Nanobody mutations against a bacterial RyR domain-containing protein

The site on this bacterial RyR domain-containing protein mixed acidic, basic and aromatic side chains across helices and loops. A binder had to cover nonpolar surface without stranding charged groups away from water. The structures and binding effects described here are computed predictions, however plausible, and none was measured.

Target sequence: MAGNSLYEGIPNELLQCVEELAKHVHDMWAEEKKRQGWSYGLHRDDTKKTSPCLIPYEDLPDYEKDYDRVTAVETIKFLINNGYTITKK

Starting nanobody: DVQLVESGGGLVQPGGSLRLSCAASESDIIDYIMAWYRQGPGEQRELVAVITRFGIKLYADSVKGRFTISRDNAKNMVYLLMSNLRPEDTAVYYCNRGRAGPWGQGTQVTVSS

Backbone model:
Amino acid sequence: MAGNSLYEGIPNELLQCVEELAKHVHDMWAEEKKRQGWSYGLHRDDTKKTSPCLIPYEDLPDYEKDYDRVTAVETIKFLINNGYTITKK
Amino acid sequence: DVQLVESGGGLVQPGGSLRLSCAASESDIIDYIMAWYRQGPGEQRELVAVITRFGIKLYADSVKGRFTISRDNAKNMVYLLMSNLRPEDTAVYYCNRGRAGPWGQGTQVTVSS
């Protein structure tokens, strides 16, 4: 995301985790789509159940990755705002 | 197939306001993050505003304080209220759902004296 207002309030030690969580968000979405019978296709087609986003996270256009990053940041902020402390073991 | 149709663009003087609309068909938007992008002449498409499923709103620094994104899930609509418009806001504006939502034709906003 251009600009960094999305990451305000994220502890520095968790910034690397944001990208990893964003990838996990994508991977879980892709697993569910495949379970539903979706496969890769150049265009989204709900009848044929194809999506151009059924590719590895690393290969997604940056604007698609940004949707996953927003989800990751919102999840982390929710925990922090509800009084939890997040530490890596 | 989901379709997203943008409308509400036009010619407006600096300092003016416009409200853009994004109508979704074929699918609920309630479960999706929705966003507005814009593309100026000779420029790459850039993110303008995001609204999450939970109602958190995020803005590009260049529009913060002037633009407001909102959603009406019952009507399957997303809006972008643009205030205090500047010539540099001139662009084609697109909404997008992510997850391979198609890009529509967009709606042209031109800010010129």

Numbering runs sequentially along each chain, without an antibody scheme. Mutations always refer to the binder.

The first variant combined I56N in CDR2 with R99K in CDR3, neither of which had assignable contacts because the starting nanobody could not be placed reliably. It was predicted to engage the target more tightly and became the parent sequence. N56 hydrogen-bonded to target E74, while K99 formed a salt bridge with target D68, hydrogen-bonded to H26 and lay against W29. Both suited their polar partners, but their contributions could not be separated.

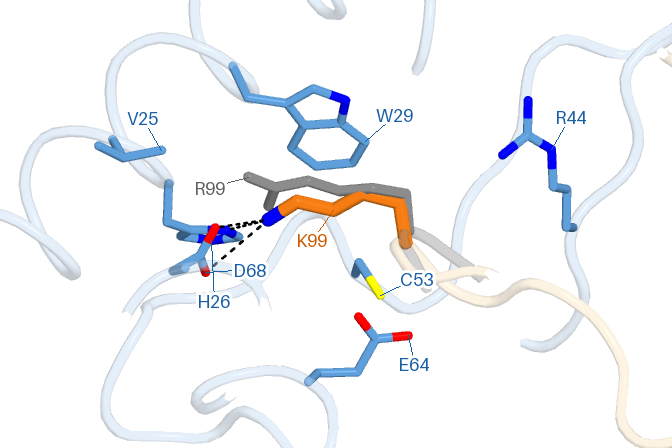
R99K near target H26, W29 and D68, with the old side chain gray, the new one orange and target residues blue. The close-ups each come from a single predicted structure, whose polar contacts are dashed; the text goes by what most predictions agree on, which may be fewer bonds.

N56W and G98R replaced that E74 partner and a CDR3 glycine grazing target E64 and Y67. With both, the modelled complex was less stable. No reliable placement emerged, so added bulk was only a possible explanation.

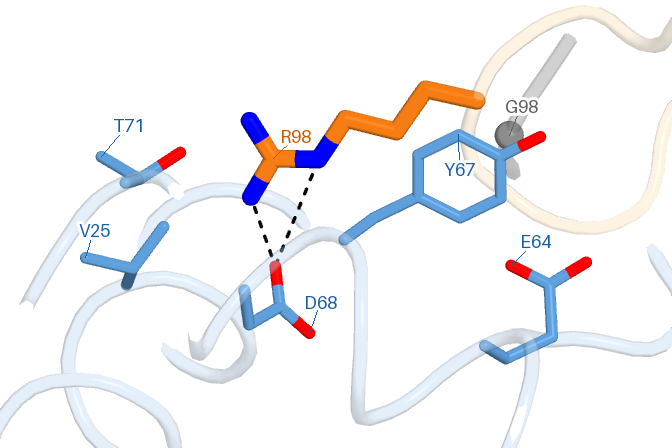
G98R near target E64, Y67 and D68.

G101A changed a CDR3 residue with no persistent target contact. Calculations indicated that it strongly favored complex formation, and it was kept. A101 also made no lasting contact. Binder G98 gained a backbone hydrogen bond to target Y67, while N96 and K99 lost hydrogen bonds to target Y67 and H26, respectively. Alanine may have helped by restricting the loop's flexibility.

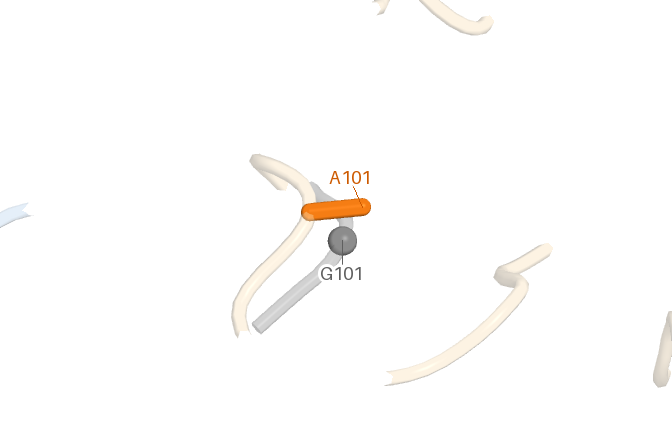
G101A, with no target residue close enough to draw.

R97P and G98N altered an arginine near the like-charged target R44 and the glycine bonded to target Y67. Predicted binding fell sharply. P97 only brushed Y67, N98 rested against it without the backbone bond, and binder I33 and V50 left target V70. Distortion of CDR3 perhaps outweighed any relief of repulsion.

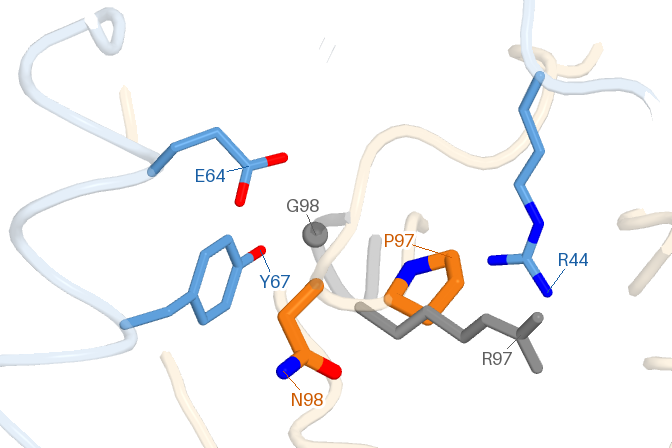
R97P and G98N near target R44, E64 and Y67.

T52M replaced a CDR2 threonine hydrogen-bonded to target E74. Introduced into the parent sequence, it severely impaired computed binding. Methionine touched target V70 and E74 but lost the hydrogen bond, and its longer, nonpolar side chain probably fitted poorly beside the carboxylate.

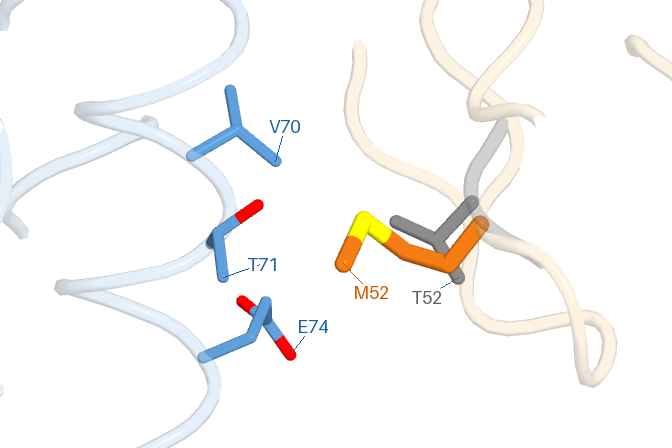
T52M near target V70, T71 and E74.

L58Y changed a CDR2 leucine resting on target V70. The variant was predicted to be about on par with the parent sequence and was not kept. Tyrosine met target L6 instead, apparently trading one hydrophobic contact for another.

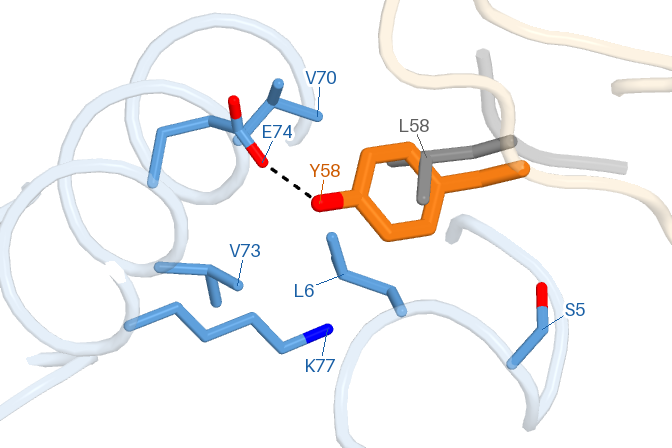
L58Y near target L6, V70 and E74.

The next variant combined I30S, R53P, L58Y and A100D. Binder I30 in CDR1 and R53 in CDR2 had no lasting contacts, L58 touched target V70, and A100 in CDR3 touched target P52 and made a backbone hydrogen bond to E64. This binder was predicted to engage the target far more tightly and became the parent sequence.

D100 formed salt bridges with target K33 and R44 and a hydrogen bond to W29. Y58 now spread across target M1, L6, V70, V73 and E74, hydrogen-bonding to the last, while binder T52 lost its own bond to E74. S30 and P53 made no steady contacts. Charge pairing by D100 was a plausible source of the gain, though no variant isolated it.

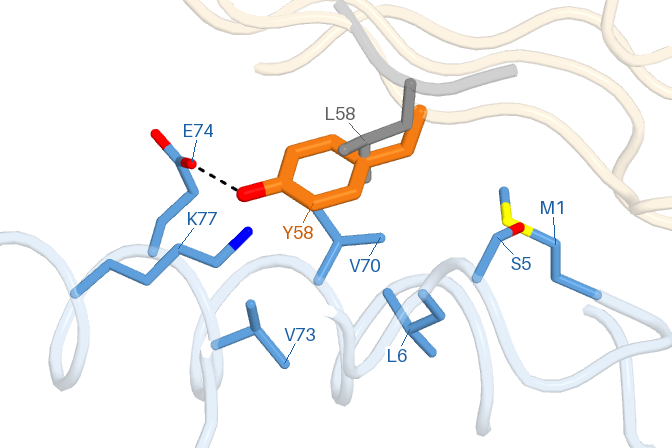
L58Y near target M1, L6, V70, V73 and E74.

G98N was then tried alone, where glycine skimmed target E64 and Y67. The complex was expected to be much less stable. N98 pressed against Y67, and binder I33 lost its backbone hydrogen bond to that tyrosine as neighboring contacts rearranged. The position probably needed glycine's small size or backbone freedom.

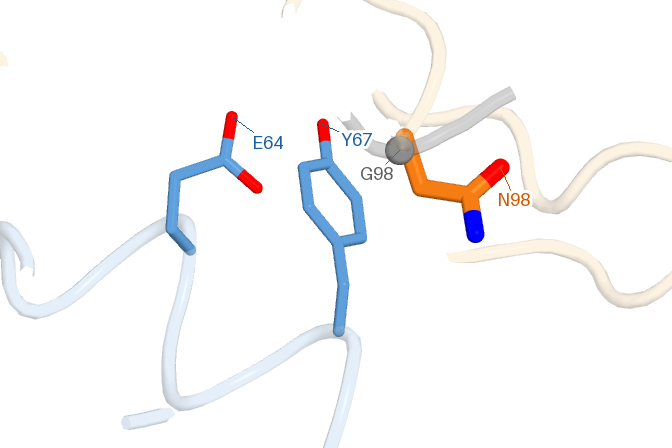
G98N near target E64 and Y67.

I33V shortened a CDR1 residue that touched target Y67 and T71 and made the backbone bond to Y67. Calculations indicated that it strongly disfavored complex formation. Valine touched Y67 and V70 without that bond, and binder framework L47 lost target Y63 and Y67. Isoleucine's extra carbon seemed to help seat the wider interface.

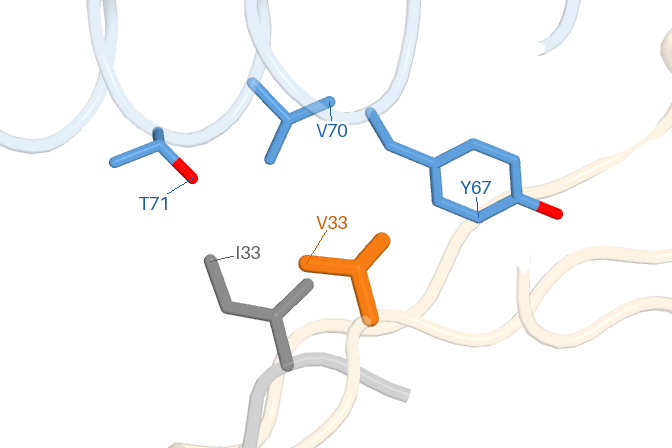
I33V near target Y67, V70 and T71.

Y58V, Y59R, G98N and K99R came together. Y58 covered the target patch around V70, Y59 made a backbone hydrogen bond to target S5, G98 bordered target Y67, and K99 paired with target D68. Predicted binding dropped steeply. V58 retained only target M1, R59 lost the S5 bond and N98 met Y67, although R99 bridged to both target E64 and D68. G98N, already damaging alone, could have accounted for the loss.

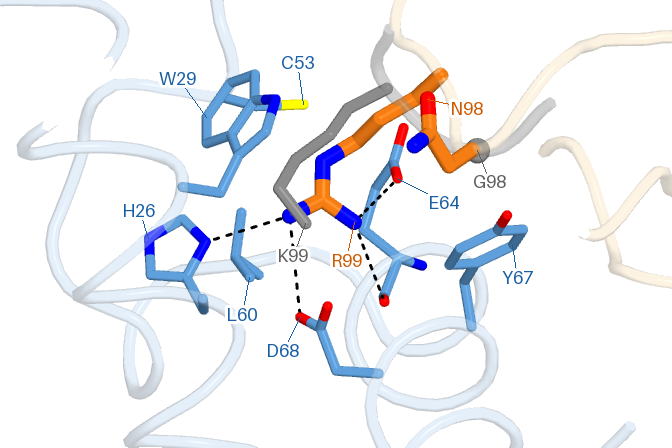
K99R and G98N near target W29, E64, Y67 and D68.

Y58D replaced the ring that covered target V70 and bonded to E74. It impaired modelled binding. Aspartate touched target L6 and formed a salt bridge with K77, but sat close to E74, which binder N56 no longer lay against. Repulsion between the acids was the likely cost.

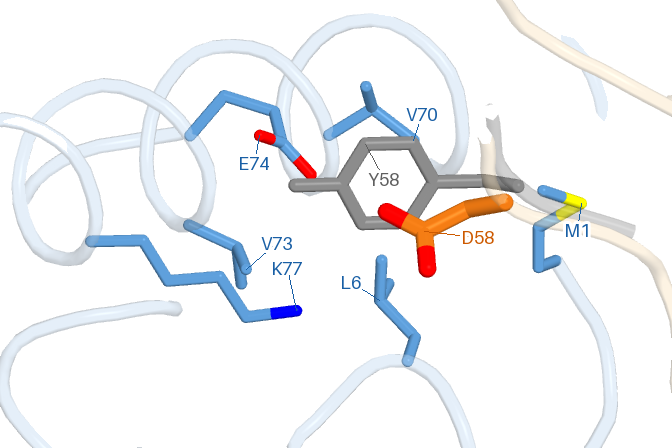
Y58D near target L6, E74 and K77.

K99V removed the lysine that lay along target H26, W29 and C53, made a backbone bond to R44 and paired with D68. The variant was predicted to be far inferior to the parent sequence. The binder shifted, valine landed on target Q16, and D100 lost its bridge to target R44. A short, uncharged side chain presumably could not anchor the loop.

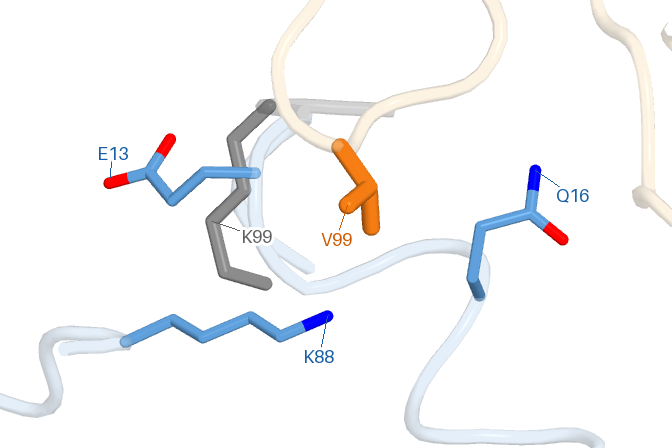
K99V near target E13 and Q16, with the old binder laid onto the new pose.

K99T put a small polar residue in place of the same D68 partner. This binder was predicted to engage the target much less tightly. It too moved, leaving threonine just brushing target Q16. A hydroxyl apparently could not replace lysine's reach and charge.

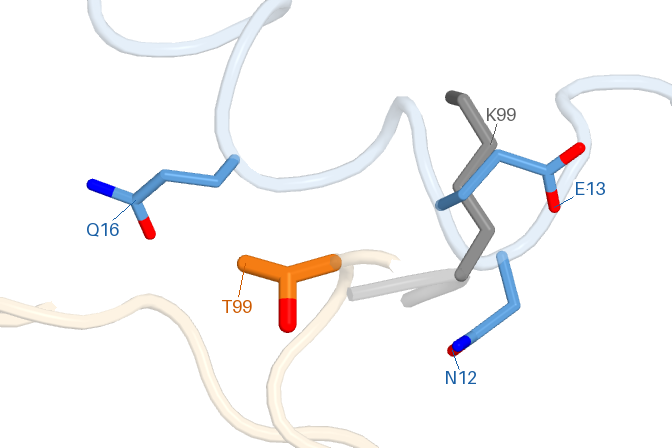
K99T near target N12, E13 and Q16, with the old binder laid onto the new pose.

Y58T exchanged the tyrosine spanning target L6, V70 and E74 for a smaller residue. The modelled complex was about as stable as before, and the parent sequence stood. Threonine kept only target L6, and binder D100 lost its bridge to target R44. The contacts did not explain this tolerance, which suggested that the ring was dispensable.

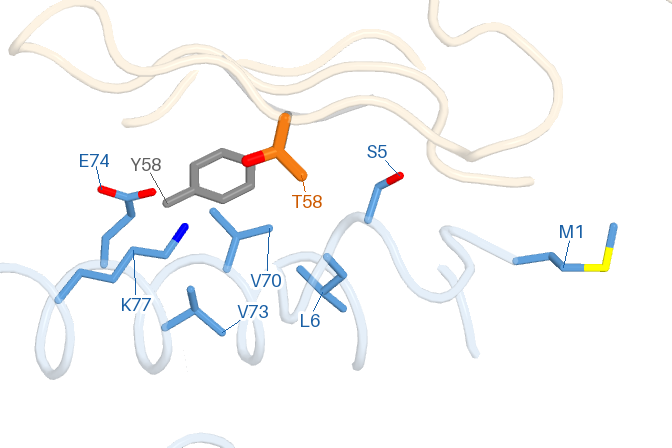
Y58T near target L6, V70 and E74.

A35G in CDR1 and V50S in CDR2 trimmed residues touching target Y67 and target M1 and V70, respectively. Calculations indicated that the pair strongly disfavored complex formation. The binder could not be placed reliably, possibly because it had lost central nonpolar surface.

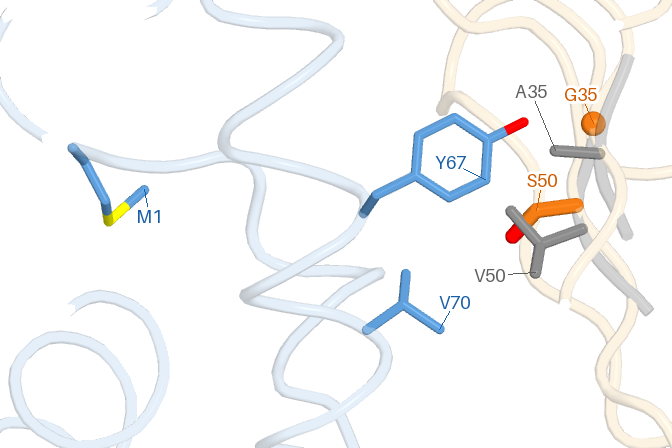
A35G and V50S near target M1, Y67 and V70.

N56R, Y58H, G98L and P102Y changed both hydrogen-bond partners of target E74, the glycine beside target Y67, and a CDR3 proline grazing target R44 and D46. Predicted binding went down sharply. R56 paired with E74 but approached the like-charged target K77, H58 kept a bond to E74, L98 skimmed Y67, and Y102 rested on R44. Binder A35 and L47 both lost Y67, perhaps because of bulk at position 98, though no mutation could be singled out.

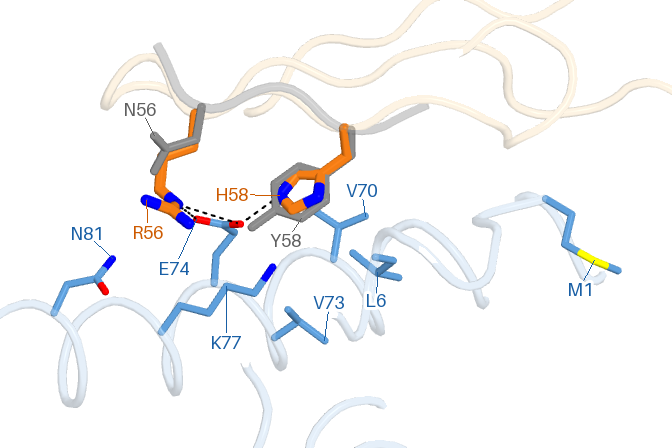
N56R and Y58H near target V70, E74 and K77.

V50R and G98I enlarged the residues next to target M1 and V70 and target E64 and Y67, respectively. Together they severely impaired computed binding. No dependable placement remained, and either a charge on the nonpolar patch or crowding near Y67 could have been responsible.

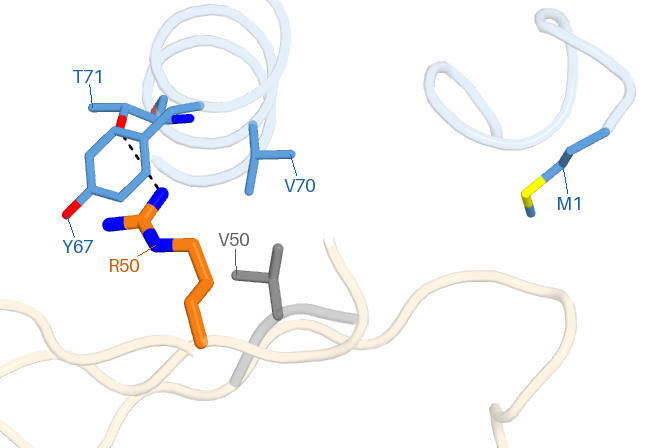
V50R near target M1, Y67, V70 and T71.

The best design carried I30S, R53P, I56N, L58Y, R99K, A100D and G101A. It had a confidently modelled interface and was predicted to bind far better than the starting nanobody.

Final sequence: DVQLVESGGGLVQPGGSLRLSCAASESDISDYIMAWYRQGPGEQRELVAVITPFGNKYYADSVKGRFTISRDNAKNMVYLLMSNLRPEDTAVYYCNRGKDAPWGQGTQVTVSS

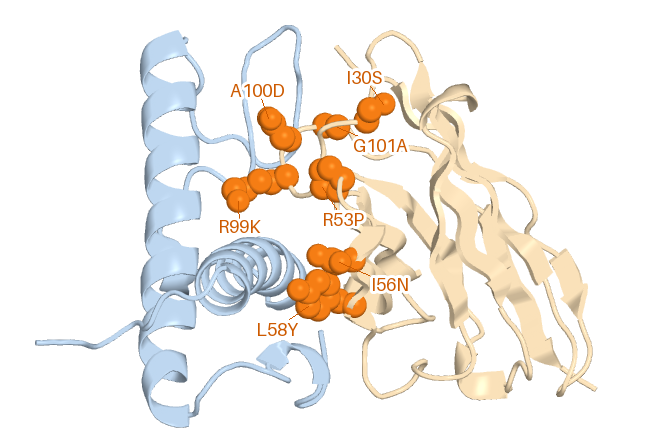
The final complex, with the target pale blue, the binder pale orange and side chains that differ from the start as orange spheres.

The predictions favored a close nonpolar fit around target Y63, Y67 and V70, supplied by binder I33, A35, L47 and V50, with framework Y37, R45 and W103 also meeting Y63. Isoleucine at 33 was preferred to valine, while the evidence for 35 and 50 came only from combined mutations. In CDR3 they favored glycine at 98, a long cationic side chain at 99 for target D68, and alanine at 101. Aspartate at 100 complemented target K33 and R44, though its own contribution was untested.

Beside target E74, the favored designs had small polar residues at binder 52 and 56, and position 58 accepted tyrosine or threonine. Binder Y59 and D61 held the target's N-terminal segment through hydrogen bonds. The predictions argued against methionine at 52, an acid at 58, a larger residue at 98 and a short, neutral one at 99.